Fitting a nanobody to a rhodanese-like protein from Tahibacter

The surface this nanobody covers is a patchwork of helices and loops, with leucine, valine and alanine side chains lying among exposed backbone groups and polar or charged residues. It belongs to a rhodanese-like domain-containing protein from Tahibacter.

The target sequence is: MSLRARSVLAFATFAIGGLAAVAGSSQPPLAGDEVAAVDLAGWLRERREKLCVLDARSADAFDAGHLPGARRLADSAASDDGDTVVVYADRDVDAGVADALRRQSAARVLRLHGGLRAWNDEVLFPVLRGDASAGQRQRFEARAALSRYFGGTPRQLDPGEAAGRTRSRRGC

The starting nanobody is: EVQLVESGGGLVQAGESLRLSCAASGSIANALIAGWYRQPPGKQREGVAAILGGVLLQYAESVKGRFAISKANAKNTVYLQMNSLRPEDTAVYYCKVVLNGREYWGQGTQVTVSS

Co-folded model of the target and the binder:
Amino acid sequence: MSLRARSVLAFATFAIGGLAAVAGSSQPPLAGDEVAAVDLAGWLRERREKLCVLDARSADAFDAGHLPGARRLADSAASDDGDTVVVYADRDVDAGVADALRRQSAARVLRLHGGLRAWNDEVLFPVLRGDASAGQRQRFEARAALSRYFGGTPRQLDPGEAAGRTRSRRGC
Amino acid sequence: EVQLVESGGGLVQAGESLRLSCAASGSIANALIAGWYRQPPGKQREGVAAILGGVLLQYAESVKGRFAISKANAKNTVYLQMNSLRPEDTAVYYCKVVLNGREYWGQGTQVTVSS
Repeated sequence: MSLRARSVLAFATFAIGGLAAVAGSSQPPLAGDEVAAVDLAGWLRERREKLCVLDARSADAFDAGHLPGARRLADSAASDDGDTVVVYADRDVDAGVADALRRQSAARVLRLHGGLRAWNDEVLFPVLRGDASAGQRQRFEARAALSRYFGGTPRQLDPGEAAGRTRSRRGC
Repeated sequence: EVQLVESGGGLVQAGESLRLSCAASGSIANALIAGWYRQPPGKQREGVAAILGGVLLQYAESVKGRFAISKANAKNTVYLQMNSLRPEDTAVYYCKVVLNGREYWGQGTQVTVSS
């Protein structure tokens, strides 16, 4: 993959406003065709124009719960006309689905990293462990704001609860 | 422009099998969606099985393990193998293909399963 693909990833993180942070970051970047749940949540809260969210799951799964404003891919009449399409499943969606969407549309097609589970864990129901670092606390506060916006419930655990490793087998 | 023609429907006894075919008038190799949908008597049309992006297979819970969808690109045909049929599978079955930003439907084929 060319260096341009990595530059596009840097553009993807530009929305967070951390230009220098991308250049010096030691964190592994998402793939160039992925978006993090917290970033998608930010785009949805901003009511970003021409953003389409497609659910690649079954009708039963969709009816049980889906991302705000999402439409089911299997029920779509055609590819959307938006500038950006985010497709998701329960976890990571198969890259072949995203590739098929790209062949059909000029839109930028992104996969939601970690799918609906990441949305639930990172946006709706984020948890701050009692042993969390300062950086983890800062990230939690941003997620808690998104959680409240989308009707979720952020939770802060006491130190004993952070150890929630009630996996009693470890006592052995 | 793509036309879809379903075939293979009919009257069968519970427990029997049917194979539905959806013949397309042109290539469906690059279809975003190729799928089967059904409308039971007095009910809204519902998804039965679909192939998304040519790679991801989906089934309604009510048909998992009994139905199998497939696509033969060389024949421009989508199939639905329906095994262990039940009276509640009685419906008009429709083929859908989404290709080049356009949605195409067949006219439907009746499947009736008697007890």

Residues are numbered sequentially along each chain, without an antibody numbering scheme. Every structure and effect on binding here is computed from a model of the interface, and none is measured. Each candidate is compared with the baseline, the best design so far.

What happens with G101F, in the binder's CDR3 loop? It is predicted to be tolerated. Glycine only grazes the target, while phenylalanine rests against target Gln104 and Ser105 and hydrogen bonds to Gln104 through its backbone. The extra contact brings no clear benefit, so the baseline stays.

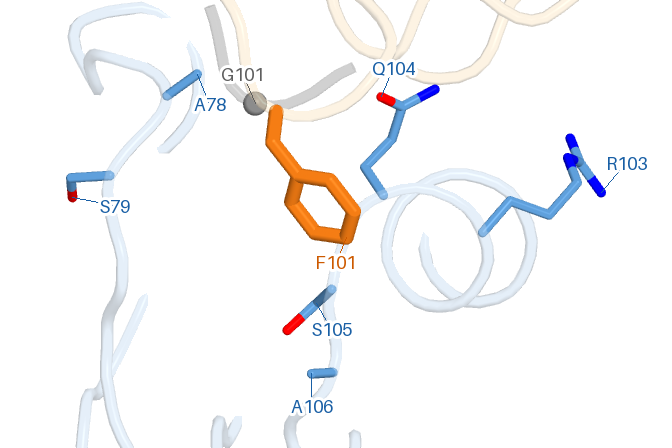
G101F is shown with the old residue in gray, the new one in orange and target residues, including Gln104 and Ser105, in blue. The close-ups each come from a single predicted structure, whose polar contacts are dashed; the description keeps to bonds found in a majority of the models.

How does E103T, also in CDR3, fare? This mutation is predicted to be advantageous and joins the baseline. Glutamate lies against target Ala77, whereas threonine hydrogen bonds to the backbone of Ala78. A short side chain with a hydroxyl probably suits this loop better than a long acidic one.

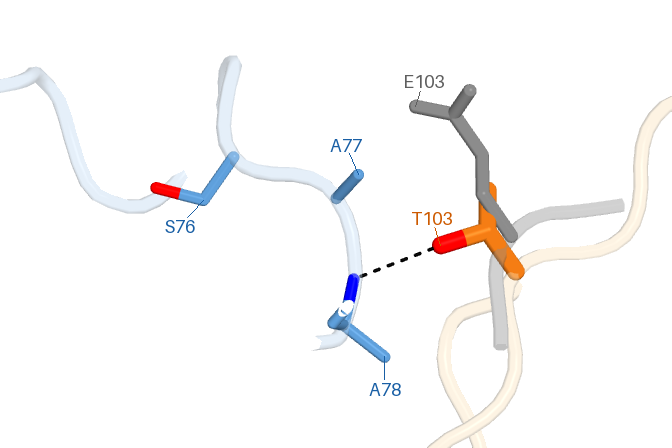
E103T is shown beside target Ser76, Ala77 and Ala78.

What about Y59R, in CDR2? It is predicted to be damaging and is dropped. Tyrosine just brushes target Ser58, and arginine finds no lasting partner, so the contacts do not explain the loss.

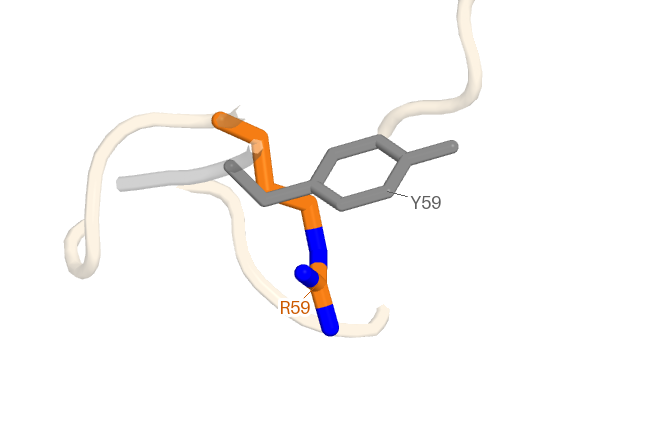
Y59R is shown with no target residue close enough to draw.

Does L56F suit CDR2? The prediction is that it is damaging, so leucine stays. Both side chains touch target Val97. Elsewhere, binder Gln58 stops leaning on target Arg57, although binder Asn30 and Thr103 gain contacts. The bulkier ring may shift the fit without finding a new partner.

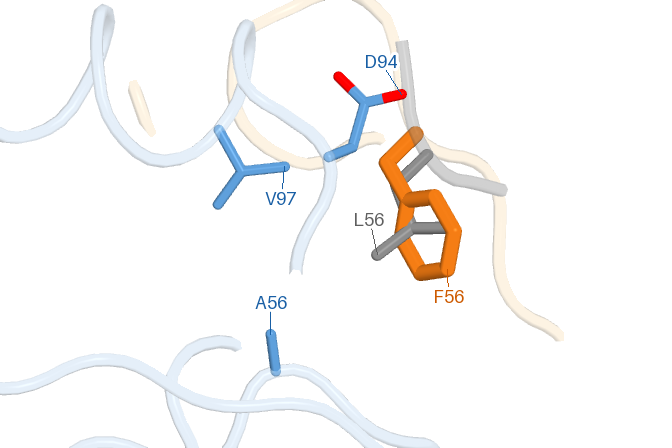
L56F is shown with target Ala56, Asp94 and Val97.

What does L52M do in the same loop? It is predicted to be severely damaging and is discarded. Leucine nestles against target Ala56, Leu73 and Ala74, and methionine loses Ala56. Both are hydrophobic, which suggests that leucine's branched shape matters.

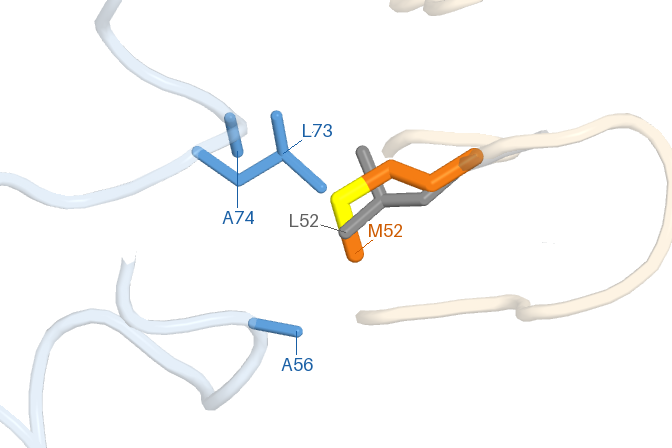
L52M is shown against target Ala56, Leu73 and Ala74.

And an aromatic ring there, with L52F? This too is predicted to be severely damaging, and leucine remains. The complex cannot be modelled reliably, so there are no new contacts to read. The ring may be too large for the space leucine fills.

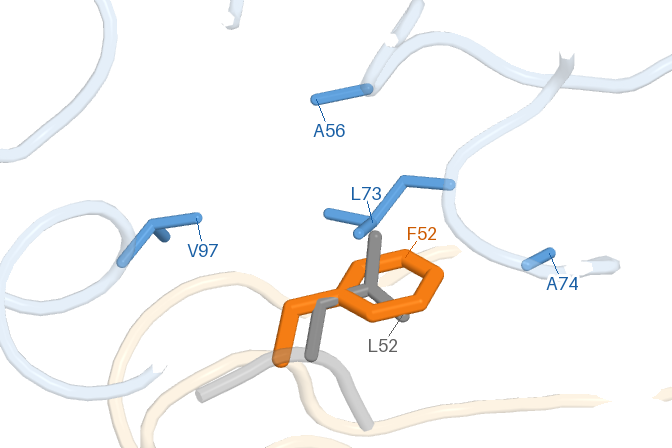
L52F is shown with target Ala56, Leu73, Ala74 and Val97.

Back in CDR3, how does T103Y compare? It is predicted to be strongly damaging, so threonine stays. Tyrosine gives up the hydrogen bond to target Ala78, instead lying against Ser76 and Ala77 and bonding to their backbone. Binder Lys96 meanwhile loses its bond to target Ser76, so the large ring may be displacing more useful interactions.

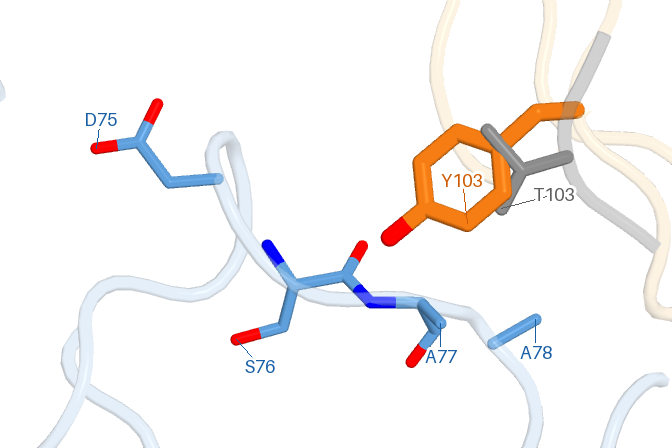
T103Y is shown beside target Asp75, Ser76, Ala77 and Ala78.

What does the same side chain do in G101Y? It is predicted to be tolerated, leaving the baseline unchanged. In this baseline, binder Gly101 already hydrogen bonds to target Gln104 through its backbone. Tyrosine keeps that bond and settles against Gln104 and Ser105. As with phenylalanine, there seems to be room for a ring but little reward.

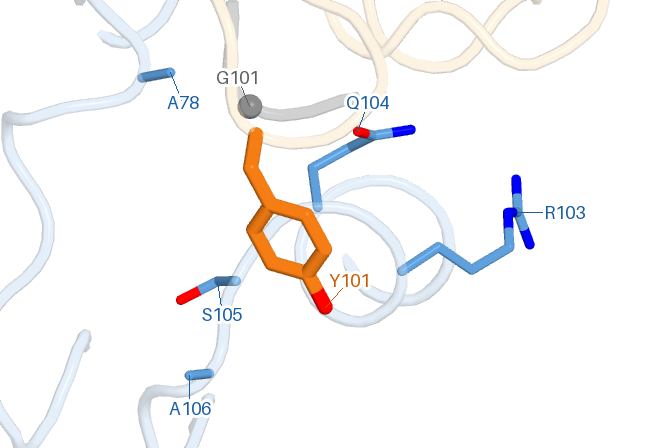
G101Y is shown near target Arg103, Gln104 and Ser105.

What if V98G removes a CDR3 side chain? The mutation is predicted to be very damaging and is not kept. Valine sits against target Ala78, while glycine merely skims Gln104. Binder Leu32 and Gly101 lose contacts with target Gln104, and binder Lys96 loses its bond to target Ser76, though binder Asn30 gains one to Gln104. Valine plausibly both fills space and steadies its neighbors.

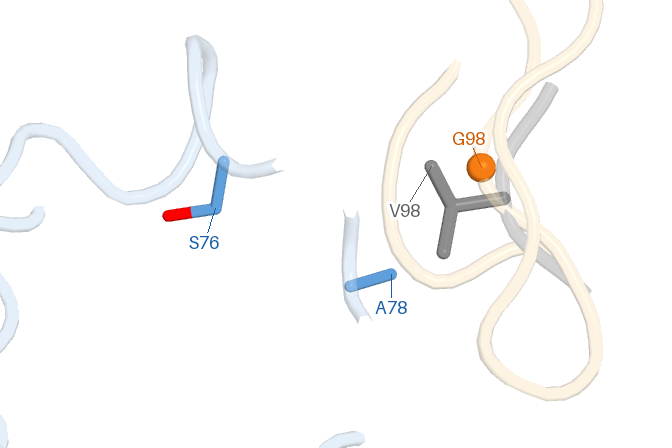
V98G is shown with target Ser76 and Ala78.

How does CDR1 take N30D? It is predicted to be tolerated, and the baseline stands. Asparagine and aspartate alike make only glancing contact with target Arg103 and Gln104, so the new charge is probably too peripheral to matter.

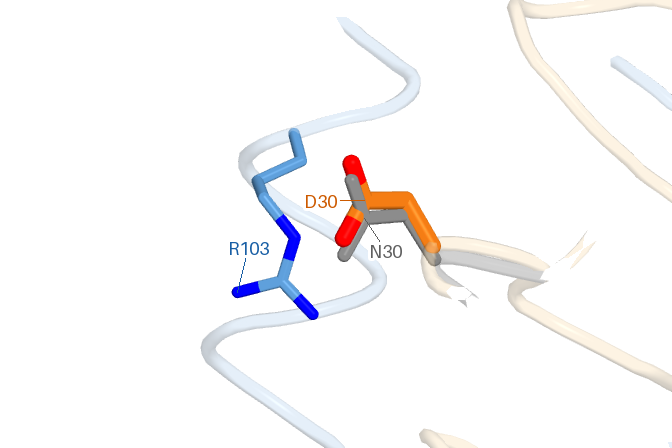
N30D is shown near target Arg103.

What comes of shortening a CDR2 amide with Q58N? This is predicted to be advantageous and is carried forward. Asparagine keeps glutamine's hydrogen bonds to target Arg72 and the Ala56 backbone while letting go of Arg57. Lost contact does not itself explain a gain, but a shorter side chain may give up less freedom in making the remaining bonds.

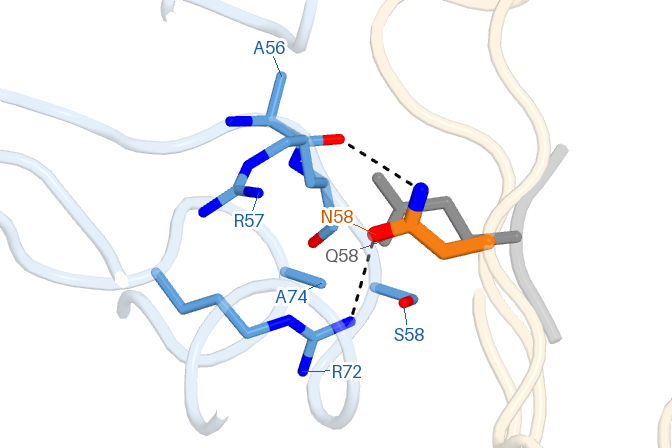
Q58N is shown among target Ala56, Arg57, Ser58 and Arg72.

And N58R at that position? It is predicted to be damaging, so asparagine stays. Arginine still bonds to the backbone of target Ala56 and lies along Arg57 and Ser58, but the bond to Arg72 disappears. Bringing a positive charge near the target's arginines may add to the cost.

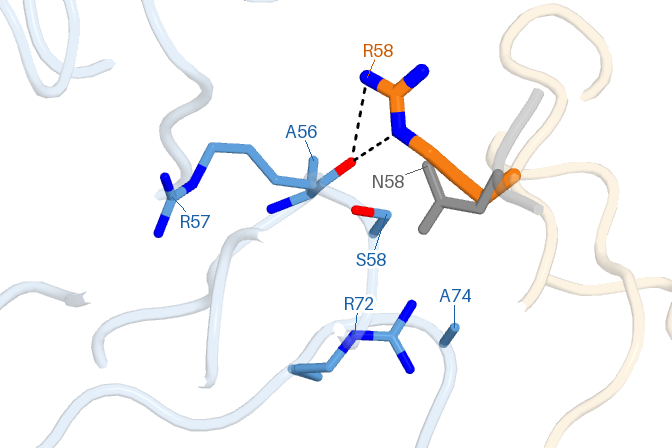
N58R is shown among target Ala56, Arg57, Ser58 and Arg72.

How does a small polar residue do in CDR2, with L52S? It is predicted to be severely damaging and is set aside. No dependable binding arrangement emerges. Serine is presumably too small and polar to replace leucine against target Ala56, Leu73 and Ala74.

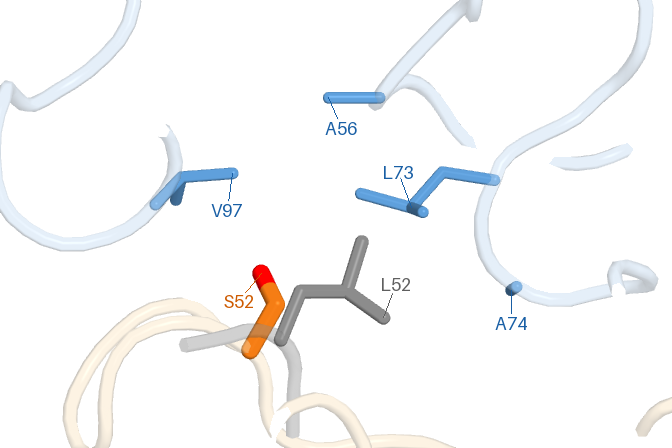
L52S is laid onto the earlier design's pose, beside target Ala56, Leu73, Ala74 and Val97.

What happens when L56R puts a charge into CDR2? The mutation is predicted to be advantageous and enters the baseline. Arginine preserves leucine's contact with target Val97, extends along Ala56 and Asp94, hydrogen bonds to the Ala56 backbone and forms a salt bridge with Asp94. Binder Asn58 also comes to touch target Ser58. Arginine's hydrocarbon stem seems to do leucine's job while its tip reaches polar partners.

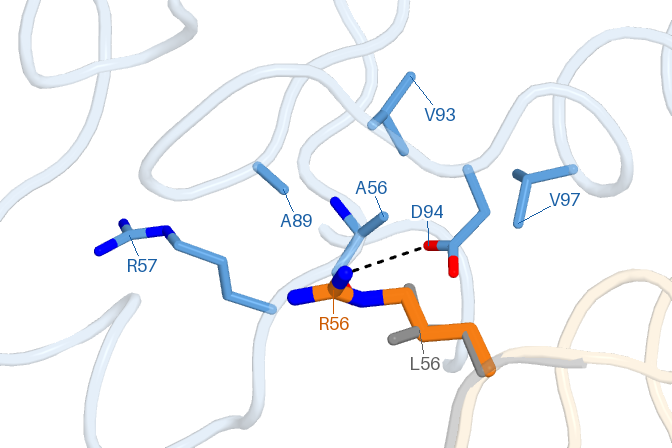
L56R is shown with target residues including Ala56, Asp94 and Val97.

What about swapping leucine for its isomer, with L52I? It is predicted to be severely damaging, and leucine is retained. Isoleucine touches target Leu73 and Val97 but loses Ala56 and Ala74. Binder Arg56 no longer rests against target Asp94, and binder Asn58 trades its bond with target Arg72 for contacts with Arg57. Moving the branch point appears to unsettle the surrounding loop.

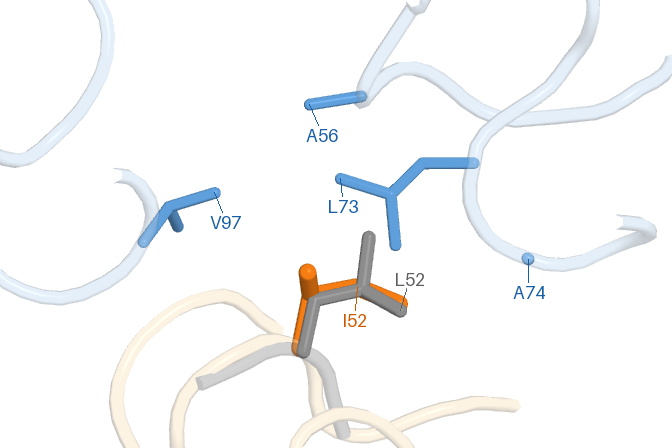
L52I is shown against target Ala56, Leu73, Ala74 and Val97.

How does R56H fare nearby? It is predicted to be strongly damaging, so arginine stays. Histidine keeps the contacts with target Ala56 and Val97, including the backbone hydrogen bond, but loses Asp94 entirely. Since histidine is shorter and mostly neutral, this points to the salt bridge as arginine's main contribution.

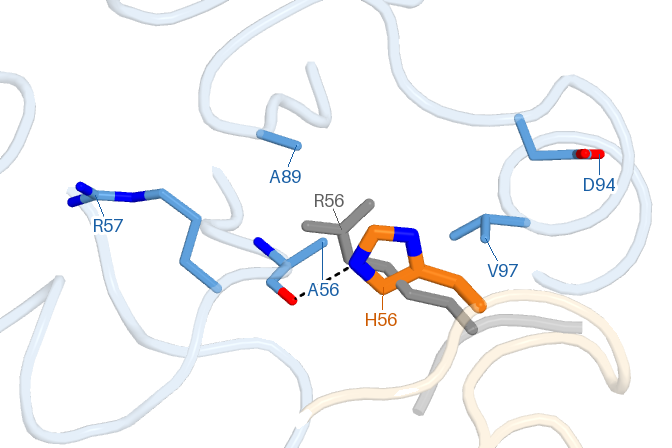
R56H is shown with target residues including Ala56, Asp94 and Val97.

What does K96I do at the base of CDR3? It is predicted to be very damaging and is dropped. Lysine hydrogen bonds to the backbone of target Ala74 and Ser76, while isoleucine makes no consistent contact. New hydrogen bonds appear elsewhere, but binder Ile33 and Leu52 lose target Leu73, and binder Leu32 loses target Gln104. The lysine's amino group likely anchors this target loop in a way no hydrocarbon can.

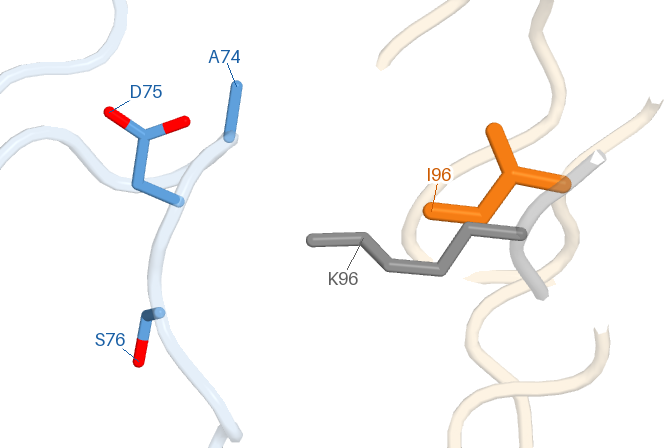
K96I is shown beside target Ala74, Asp75 and Ser76.

The best design overall carries E103T + Q58N + L56R. Together these mutations are predicted to be strongly advantageous over the start, and the interface is modelled with confidence.

Its sequence is: EVQLVESGGGLVQAGESLRLSCAASGSIANALIAGWYRQPPGKQREGVAAILGGVRLNYAESVKGRFAISKANAKNTVYLQMNSLRPEDTAVYYCKVVLNGRTYWGQGTQVTVSS

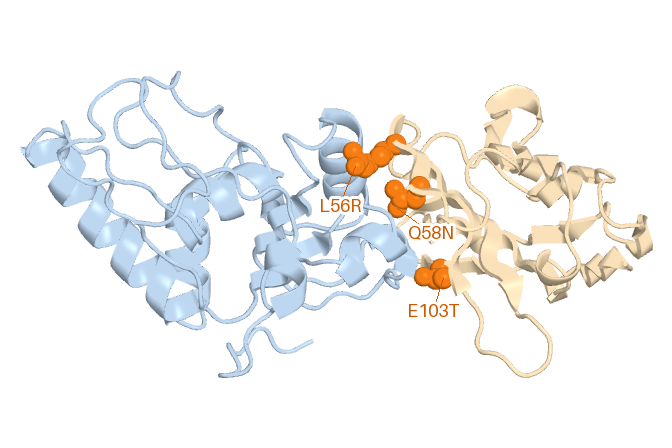
The final complex is shown with the target in pale blue, the binder in pale orange and the side chains changed by E103T + Q58N + L56R as orange spheres.

The predictions favor a binder with a closely fitted hydrophobic center and polar side chains of suitable reach around it. Binder Leu52 covers target Ala56, Leu73 and Ala74, and methionine, phenylalanine, serine and isoleucine all fall far short of it. Binder Val98 covers target Ala78. Binder Leu32, Ile33 and Tyr37 also contact the target, though no candidate tests them.

Around that center, the favored binder residues are arginine at 56 to reach target Asp94, a short neutral amide at 58 for target Arg72 and the Ala56 backbone, and lysine at 96 and threonine at 103 to hydrogen bond with the target backbone between Ala74 and Ala78. The predictions argue against rings at binder positions 52, 56 and 103, arginine at 58 or 59, glycine at 98 and isoleucine at 96. Binder positions 30 and 101 accept the mutations tried without benefit, a reminder that added contact alone need not improve predicted binding.